The binder, a nanobody, covers a helical face of a DUF5659 domain-containing protein from the Parcubacteria group, together with the edge of a neighbouring β-strand.

Target sequence: MDKNKYFRTANFYAACYLFSRGLELVGINKDNPQKCEFVFIDIPEREILLAAFNFGKENSPEMMVDFRKAVLAIRTLKDKLYQP

Starting nanobody: QVQLVETGGGLVQAGGSLRLSCVASGGTSGIYQVGWFRQAPGKERDFVAGIALRSGKLYYQDSVKGRFTISRDNAKNTVYLQMNSLKPEDTAVYYCKANYYETDGVLVEREVWGRGTLVTVSS

Predicted starting complex, target first:
């Protein structure tokens, strides 16, 4: 039984940010290949995180992530996006 | 679906004021965040001010804090940017952006930009 609430976004860099901040990516909805949707297990902090991403200033503390996590996010999401 | 139109731009002397309006239409009930951004010639589009509509929390870029005020009028589906003490470096095309859920209660988010309004501040 799936008890989780899900959140979907087609914005690749928003998805990378959320992944880097620790949200669990459960898959990619590829029903529309022109607008693939990254599917996360939702958390209450998700809107606050998206405000930081959408409104964050360059070098703001809210946008700071470990560079290794950012690289992992980009690689992981690209690999999943381009899998058949 | 959601459409945004900015108005209120124009030419103003340094030290002057302008009020920008971002009017939303279409399925507006799902809008949860609205922001103002600006792009000066040859520059990247930069954040100016934002509002998280469900919490009411306001966000400002440091360079505009104390001079600009973001607000909303729910009855008019409009978000305002009051710009006071304008400086020549505030010259830019100002865009509004909305983040919204496609339908109420569905957690599939989208974003939309307006086409922009030009603000010119002369010295």
């Amino acid at each position: 039984m799936d008890k989780n609430k899900y959140f979907r976004t087609a914005n690749f860099y928003a998805a990378c940010y959320l992944f880097s901040r620790g949200l669990e990516l459960v898959g990619i909805n590829k029903d529309n290949p022109q607008k693939c949707e990254f599917v996360f297990i939702d958390i209450p902090e998700r809107e606050i995180l998206l405000a930081a991403f959408n409104f964050g200033k360059e070098n703001s503390p809210e946008m700071m992530v470990d560079f290794r996590k950012a690289v992992l996010a980009i690689r992981t999401l690209k690999d999943k996006l381009y899998q058949p | 679906q959601v459409q945004l139109v900015e108005t209120g731009g124009g030419l103003v002397q340094a030290g002057g004021s302008l009020r920008l309006s971002c009017v939303a239409s279409g399925g507006t009930s799902g809008i949860y965040q609205v922001g103002w951004f600006r792009q000066a010639p040859g520059k990247e589009r930069d954040f100016v001010a934002g509002i998280a509509l469900r919490s009411g929390k306001l966000y400002y870029q440091d360079s505009v804090k104390g001079r600009f005020t973001i607000s909303r009028d729910n009855a008019k589906n409009t978000v305002y940017l009051q710009m006071n003490s304008l400086k020549p470096e505030d010259t830019a095309v100002y865009y509004c952006k909305a983040n919204y859920y496609e339908t109420d209660g569905v957690l599939v988010e989208r974003e939309v930009w307006g086409r922009g309004t030009l603000v010119t501040v002369s010295s």

Residues are numbered sequentially along each chain, not by an antibody scheme. Every structure and effect described here comes from computational prediction, not from measurement.

In the starting complex, CDR1 and CDR2 lie against the target helix bearing E47, A51, N54 and F55, and binder framework residue F47 also rests on F55. CDR3 runs along the target strand from F7 to T9, where binder L107 and E109 form main-chain hydrogen bonds with R8. Each mutant is built on, and compared with, the best design so far, called the template.

Y32K replaces a CDR1 tyrosine that lies against target E47. The mutant ranks far lower than the template. It yields no reliable binding pose, so contacts cannot explain the drop. Although lysine could in principle pair with the glutamate, the flat ring may matter more here than a complementary charge.

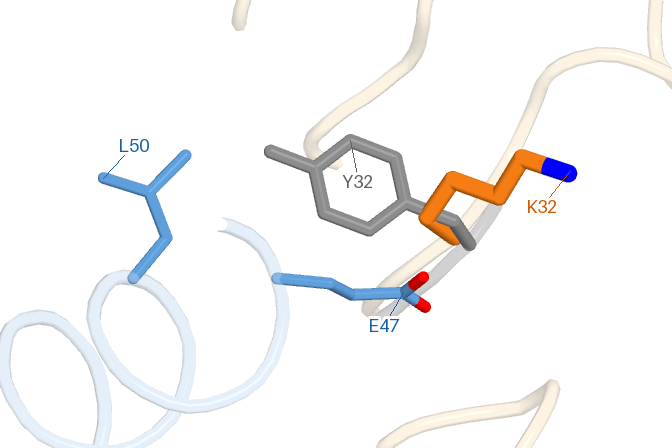
Y32K beside target E47 and L50, with the old side chain in gray, the new one in orange and target residues in blue. The close-ups each come from a single predicted structure, whose polar contacts are dashed; a bond that most other predictions lack is treated as absent in the text.

G35R puts arginine in place of a CDR1 glycine that only grazes target F55. Predicted affinity is much lower, and the nanobody cannot be placed with confidence. A long, charged side chain probably has no room beside the target's phenyl ring.

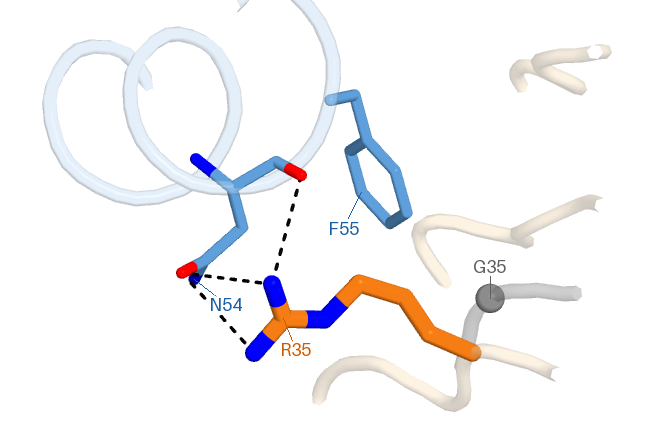
G35R with target N54 and F55.

Y32F removes the hydroxyl from the CDR1 ring that contacts target E47. This mutant outperforms the template in silico and takes its place. F32 keeps the E47 contact and also reaches target L50, while binder D62 settles against target K57. The less polar ring may sit more comfortably next to the leucine.

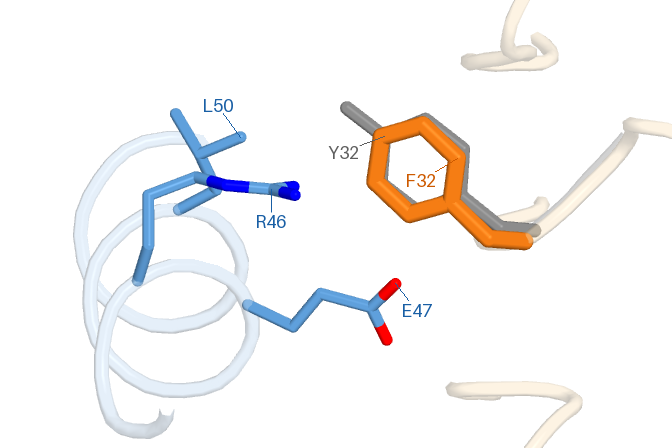
Y32F with target R46, E47 and L50.

L58M alters a CDR2 residue that has no persistent contact with the target. The ranking is essentially unchanged, and the template keeps its leucine. Methionine does not engage the target either, which probably explains why the exchange is neutral.

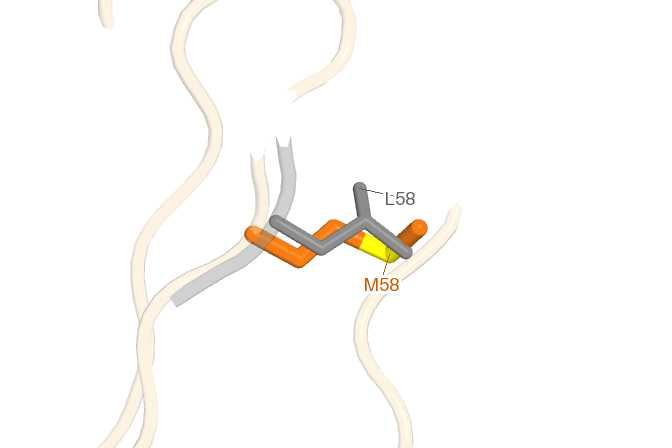
L58M, with no target residue near enough to be drawn.

G35R/K57S/L58F combines arginine at the glycine bordering target F55 with mutations of two CDR2 residues that make no lasting target contact. The combination is predicted to impair binding severely, and no credible pose emerges. G35R was similarly damaging alone and could account for the result, leaving the effects of the CDR2 mutations unknown.

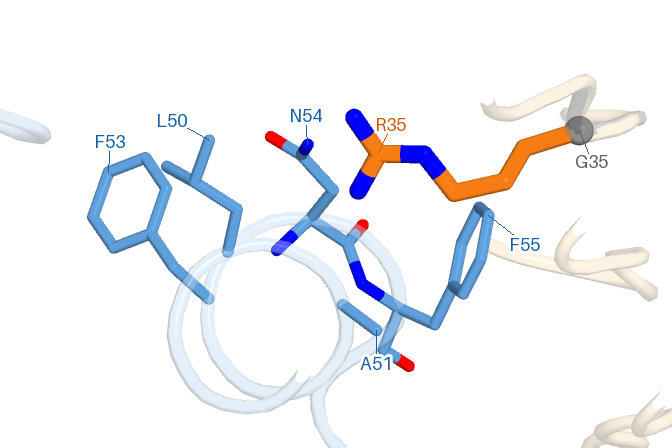
G35R in the triple mutant, laid onto the earlier design's pose, with target L50, A51, F53, N54 and F55.

N99H changes a CDR3 asparagine that, in the current template, just brushes target N54. Predicted affinity is higher, and H99 is carried forward. The histidine both hydrogen-bonds to N54 and lies against it, suggesting that the larger polar ring spans the gap better. Elsewhere, binder E111 gains a hydrogen bond to target N11, binder V106 loses contact with target R8, and binder E102 approaches the like charge of target E37.

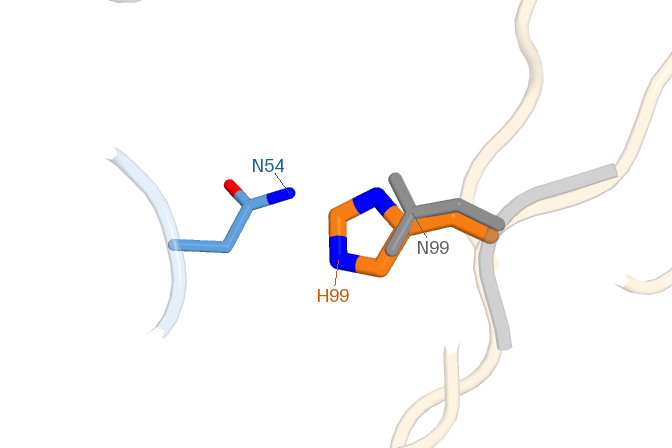
N99H with target N54.

G50Y introduces an aromatic ring at a CDR2 glycine in marginal contact with target F55. The mutant underperforms by a wide margin in silico and has no dependable pose. The likely cause is crowding of the space that F55 occupies on the nanobody surface.

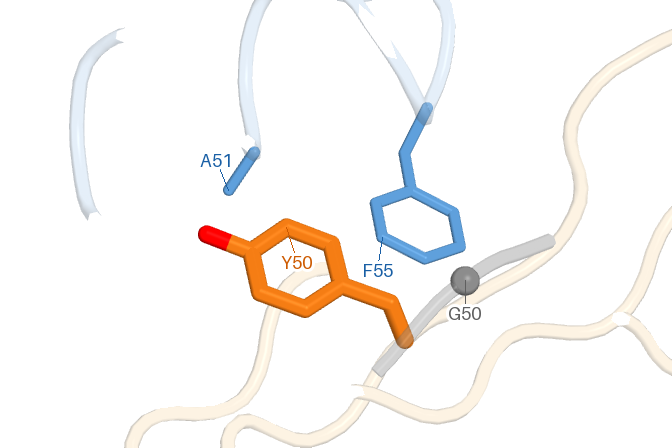
G50Y with target A51 and F55.

Y59W/E109D alters both parts of the interface. In CDR2, Y59 rests on target A51 and F55, while in CDR3, E109 touches target F7 and hydrogen-bonds to T9 and the R8 backbone. The double mutant ranks higher and becomes the template. W59 retains the tyrosine's contacts, extends to target I48 and hydrogen-bonds to target E62, and binder K57 now meets I48 too. D109 keeps the F7 and R8 interactions, loses the T9 bond and touches target L50. The contacts of binder E102 and E111 disappear. Broader coverage of the helix by the indole is a plausible reason for the gain, although neither mutation is tested alone.

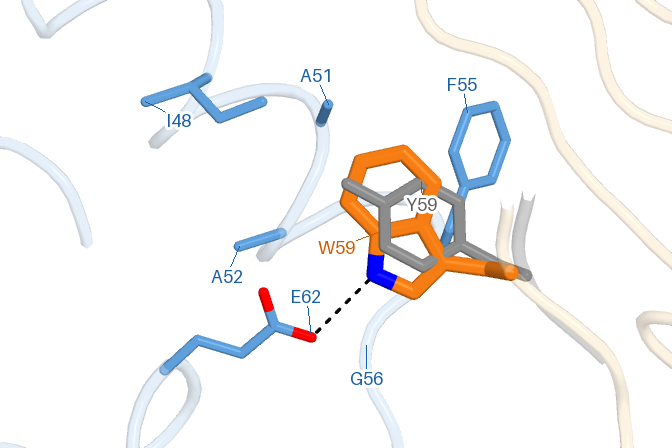
Y59W with target I48, A51, A52, F55, G56 and E62.

Q33R/W59Y returns that tryptophan to tyrosine and replaces a CDR1 glutamine that touches target A51 and F55 and hydrogen-bonds to N54 and the E47 backbone. Predicted affinity is far lower. R33 forms a salt bridge with target E47 but makes neither of the glutamine's hydrogen bonds, and binder R54 loses its own bridge to E47. Y59 no longer reaches target I48 or E62. The two arginines may compete for one carboxylate, adding to any cost of the smaller ring.

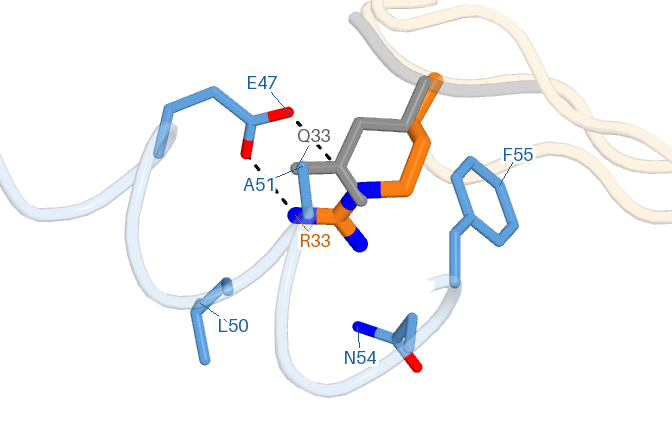
Q33R with target E47, L50, A51, N54 and F55.

F32Y/Q33A/Y101F restores the hydroxyl on the ring beside target E47 and L50, shortens the same glutamine, and removes the hydroxyl from a CDR3 tyrosine that touches target F7 and hydrogen-bonds to R46 and E47. Together these are predicted to improve binding, and all three enter the template. Y32 keeps both contacts, A33 touches only target F55, and F101 lies against target F7, R46 and L50. Binder F37 and H99 now close on F55 and W59 reaches target A52, although H99 gives up its hydrogen bond to N54. Closer nonpolar packing appears to outweigh the lost hydrogen bonds, but the gain cannot be assigned to any one mutation.

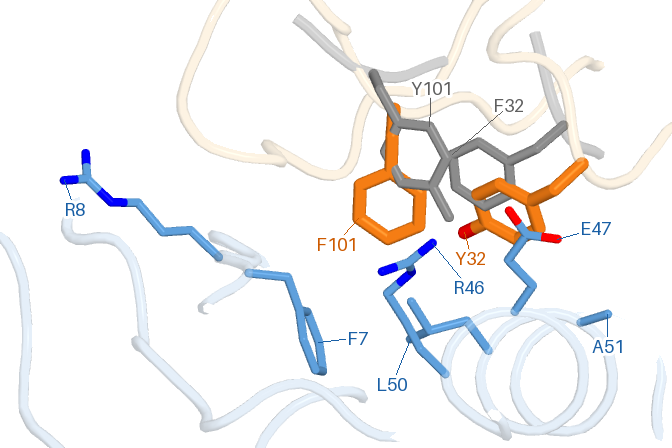
Y101F and F32Y with target F7, R8, R46, E47, L50 and A51.

D109N neutralizes the CDR3 aspartate that now hydrogen-bonds to target T9 as well as the R8 backbone. Predicted affinity is about the same, so D109 stays. Asparagine reproduces these interactions, although binder R110 loses its salt bridge to target E37. A negative charge seems unnecessary at this position.

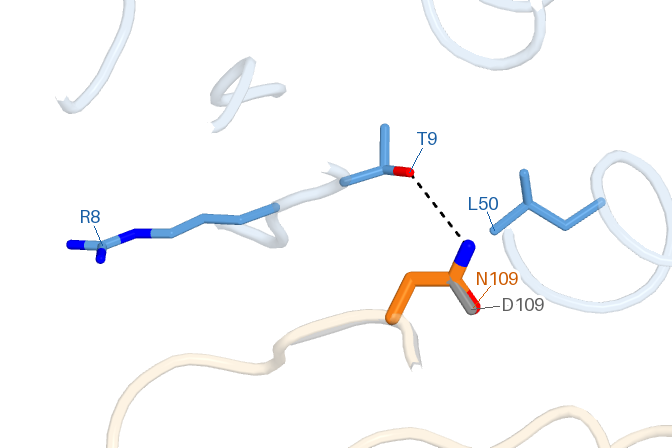
D109N with target R8, T9 and L50.

R110A truncates the CDR3 arginine that pairs with target E37 while lying close to the positive charge of target K35. The mutant ranks level with the template and is not adopted. Alanine makes no stable target contact, so the loss of an attraction may be offset by relief of a repulsion.

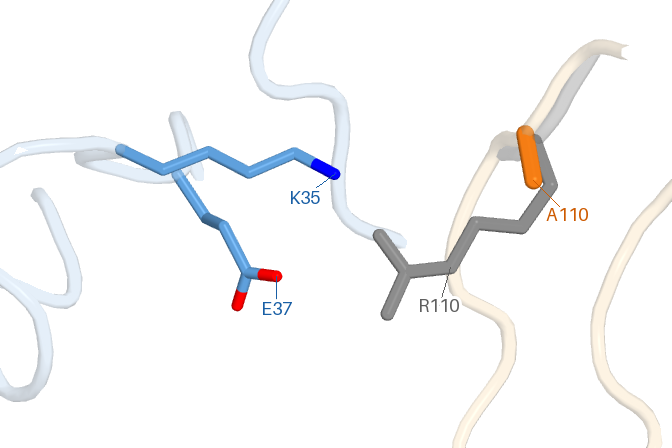
R110A with target K35 and E37.

K57R exchanges the binder's CDR2 lysine, which by now lies against target I48 and forms a salt bridge with target E62. There is no appreciable change in silico, and the lysine is retained. Arginine makes the same contacts, suggesting that either long, positive side chain serves.

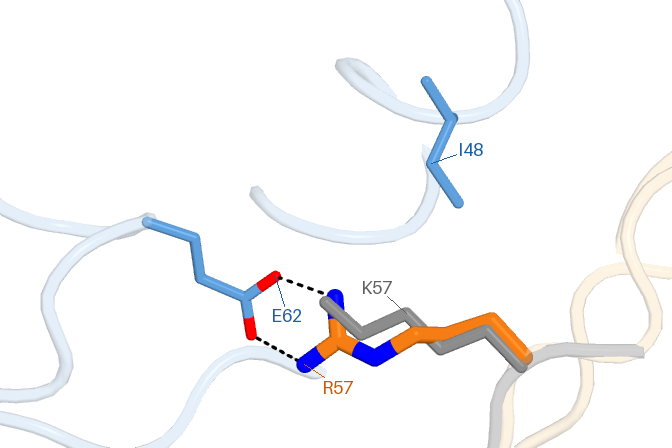
Binder K57R with target I48 and E62.

G35K/H99R/F101L changes the glycine at the edge of target F55, the histidine against target N54 and F55, and the phenylalanine against target F7, R46 and L50. The mutant ranks far lower, with no trustworthy pose. Two long cations near F55 and the loss of an aromatic ring could each contribute, and G35K resembles the earlier G35R.

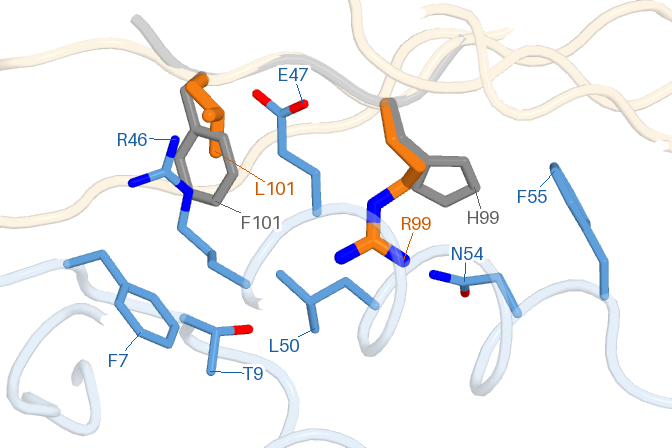
F101L and H99R, laid onto the earlier design's pose, with target residues including F7, R46, L50, N54 and F55.

G35L places an uncharged, hydrophobic side chain at that same glycine near target F55. It is predicted to impair binding greatly, and the position of the nanobody is again uncertain. Because leucine fares poorly just as arginine does, bulk is a better explanation than charge.

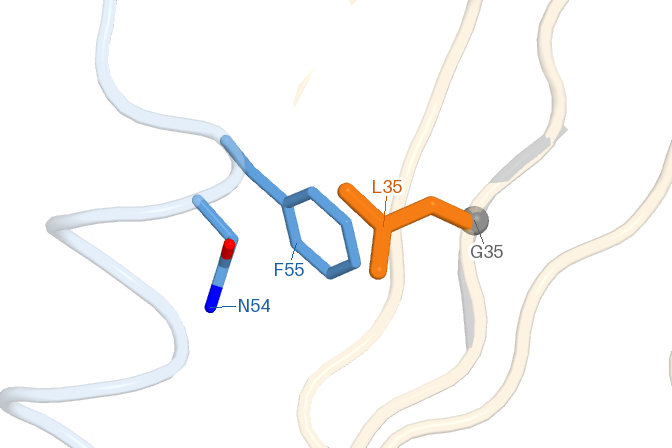
G35L, laid onto the earlier design's pose, with target N54 and F55.

W59Y/D109E reverses an earlier pair of mutations. In the template, W59 spans target I48, A51, A52 and F55 and bonds to E62, while D109 holds target R8 and T9. The reversion underperforms in silico. Y59 keeps F55 and the E62 hydrogen bond and touches target G56, but leaves I48, A51 and A52, and binder F37 and H99 lose contact with F55. Since E109 makes the same contacts as the aspartate, reduced coverage of the helix is the likelier cause, though it is not isolated.

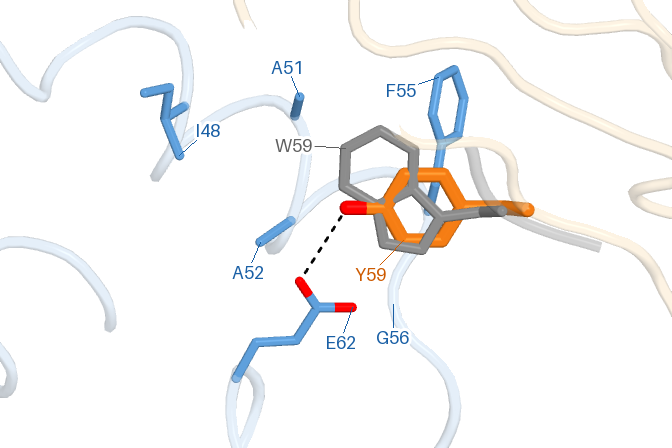
W59Y with target I48, A51, A52, F55, G56 and E62.

R54Y/H99T replaces the CDR2 arginine paired with target E47 and the CDR3 histidine lying on target N54 and F55. Predicted affinity drops sharply. Binder Y54 only skims E47 and T99 scarcely reaches N54, which instead gains a hydrogen bond from binder K97. The missing salt bridge, the looser packing or both may be responsible.

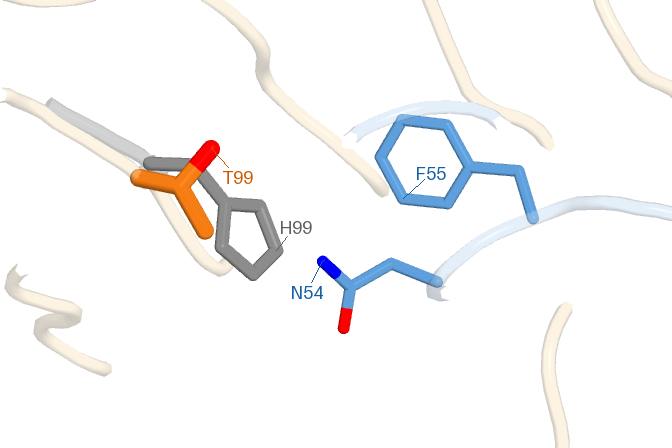
H99T with target N54 and F55.

V34I/G50S/L107V enlarges two residues at the fringe of target F55, in CDR1 and CDR2, and shortens the CDR3 leucine that touches target F7 and pairs with the R8 backbone. The mutant ranks far below the template and gives no well-defined complex. Crowding near F55 would agree with G50Y, but weaker packing along the strand cannot be excluded.

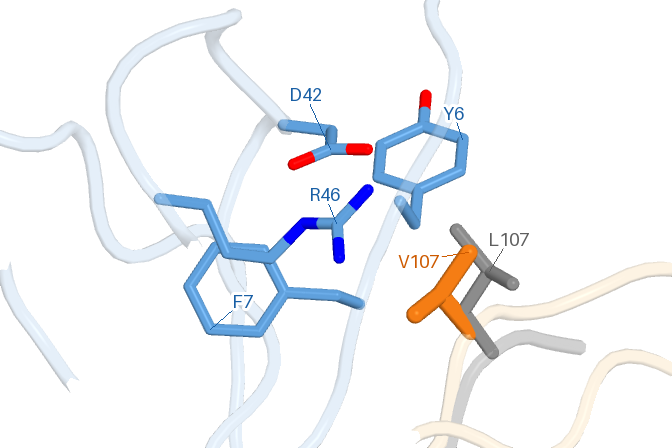
L107V with target Y6, F7, D42 and R46.

Y32L/L107A/R110F changes the tyrosine on target E47 and L50, the leucine on target F7 and the arginine paired with target E37. It underperforms heavily in silico. L32 keeps E47 but loses L50, F110 makes no lasting contact, and binder H99 parts from target F55. A107 still touches F7 and pairs with the backbone of target Y6 as well as R8. As R110A was neutral, the smaller side chains at 32 and 107 are the more likely causes, although phenylalanine at 110 may carry its own cost.

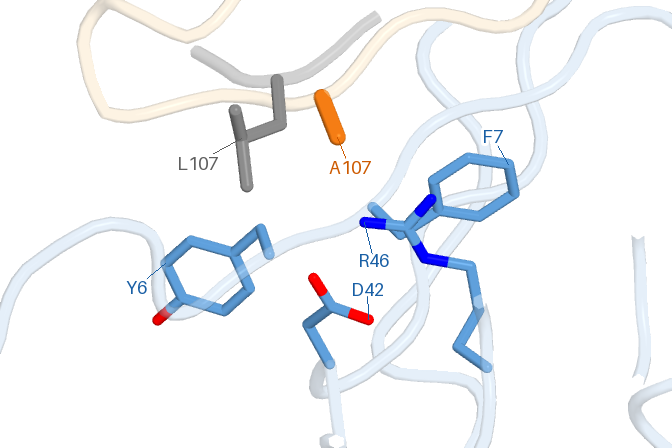
L107A with target Y6, F7, D42 and R46.

The best design overall is the template established by F32Y/Q33A/Y101F. It ranks far higher than the starting nanobody and has a confidently predicted interface. Its net mutations are Q33A/Y59W/N99H/Y101F/E109D, position 32 having returned to tyrosine.

Final nanobody: QVQLVETGGGLVQAGGSLRLSCVASGGTSGIYAVGWFRQAPGKERDFVAGIALRSGKLWYQDSVKGRFTISRDNAKNTVYLQMNSLKPEDTAVYYCKAHYFETDGVLVDREVWGRGTLVTVSS

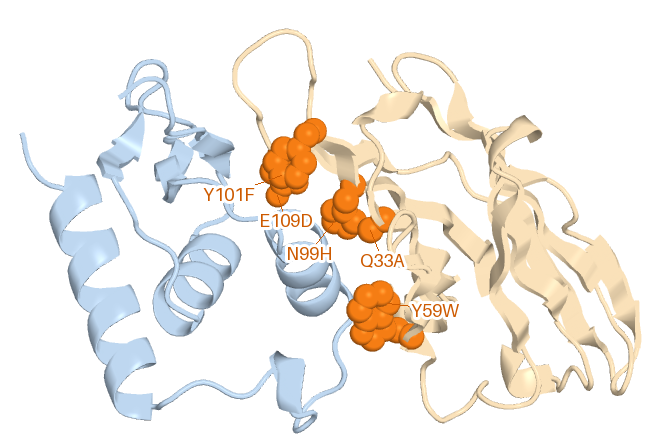
The whole final complex, with the target in pale blue, the binder in pale orange and side chains that differ from the start as orange spheres.

The predictions favor a binder that surrounds target F55 while leaving room for it. Binder A33, F37, F47, W59 and H99 line this site, with glycines at 35 and 50 beside it. Along the rest of the helix, they favor broad aromatic side chains: tryptophan at 59 over target I48, A51 and A52, tyrosine or phenylalanine at 32 against target E47 and L50, and phenylalanine at 101 between target F7, R46 and L50. Support for A33, W59, F101 and D109 comes from combined mutations.

Around this core, the preferred designs pair binder R54 with target E47 and keep lysine or arginine at 57 near target E62. CDR3 holds the target R8 backbone through L107 and a short polar residue at 109, either aspartate or asparagine, whereas the arginine at 110 appears dispensable. The predictions argue most clearly against bulk at binder positions 35 and 50 and against lysine at 32. They also disfavor combinations that put arginine at 33, replace R54 and H99, or shrink the side chains at 32 and 107.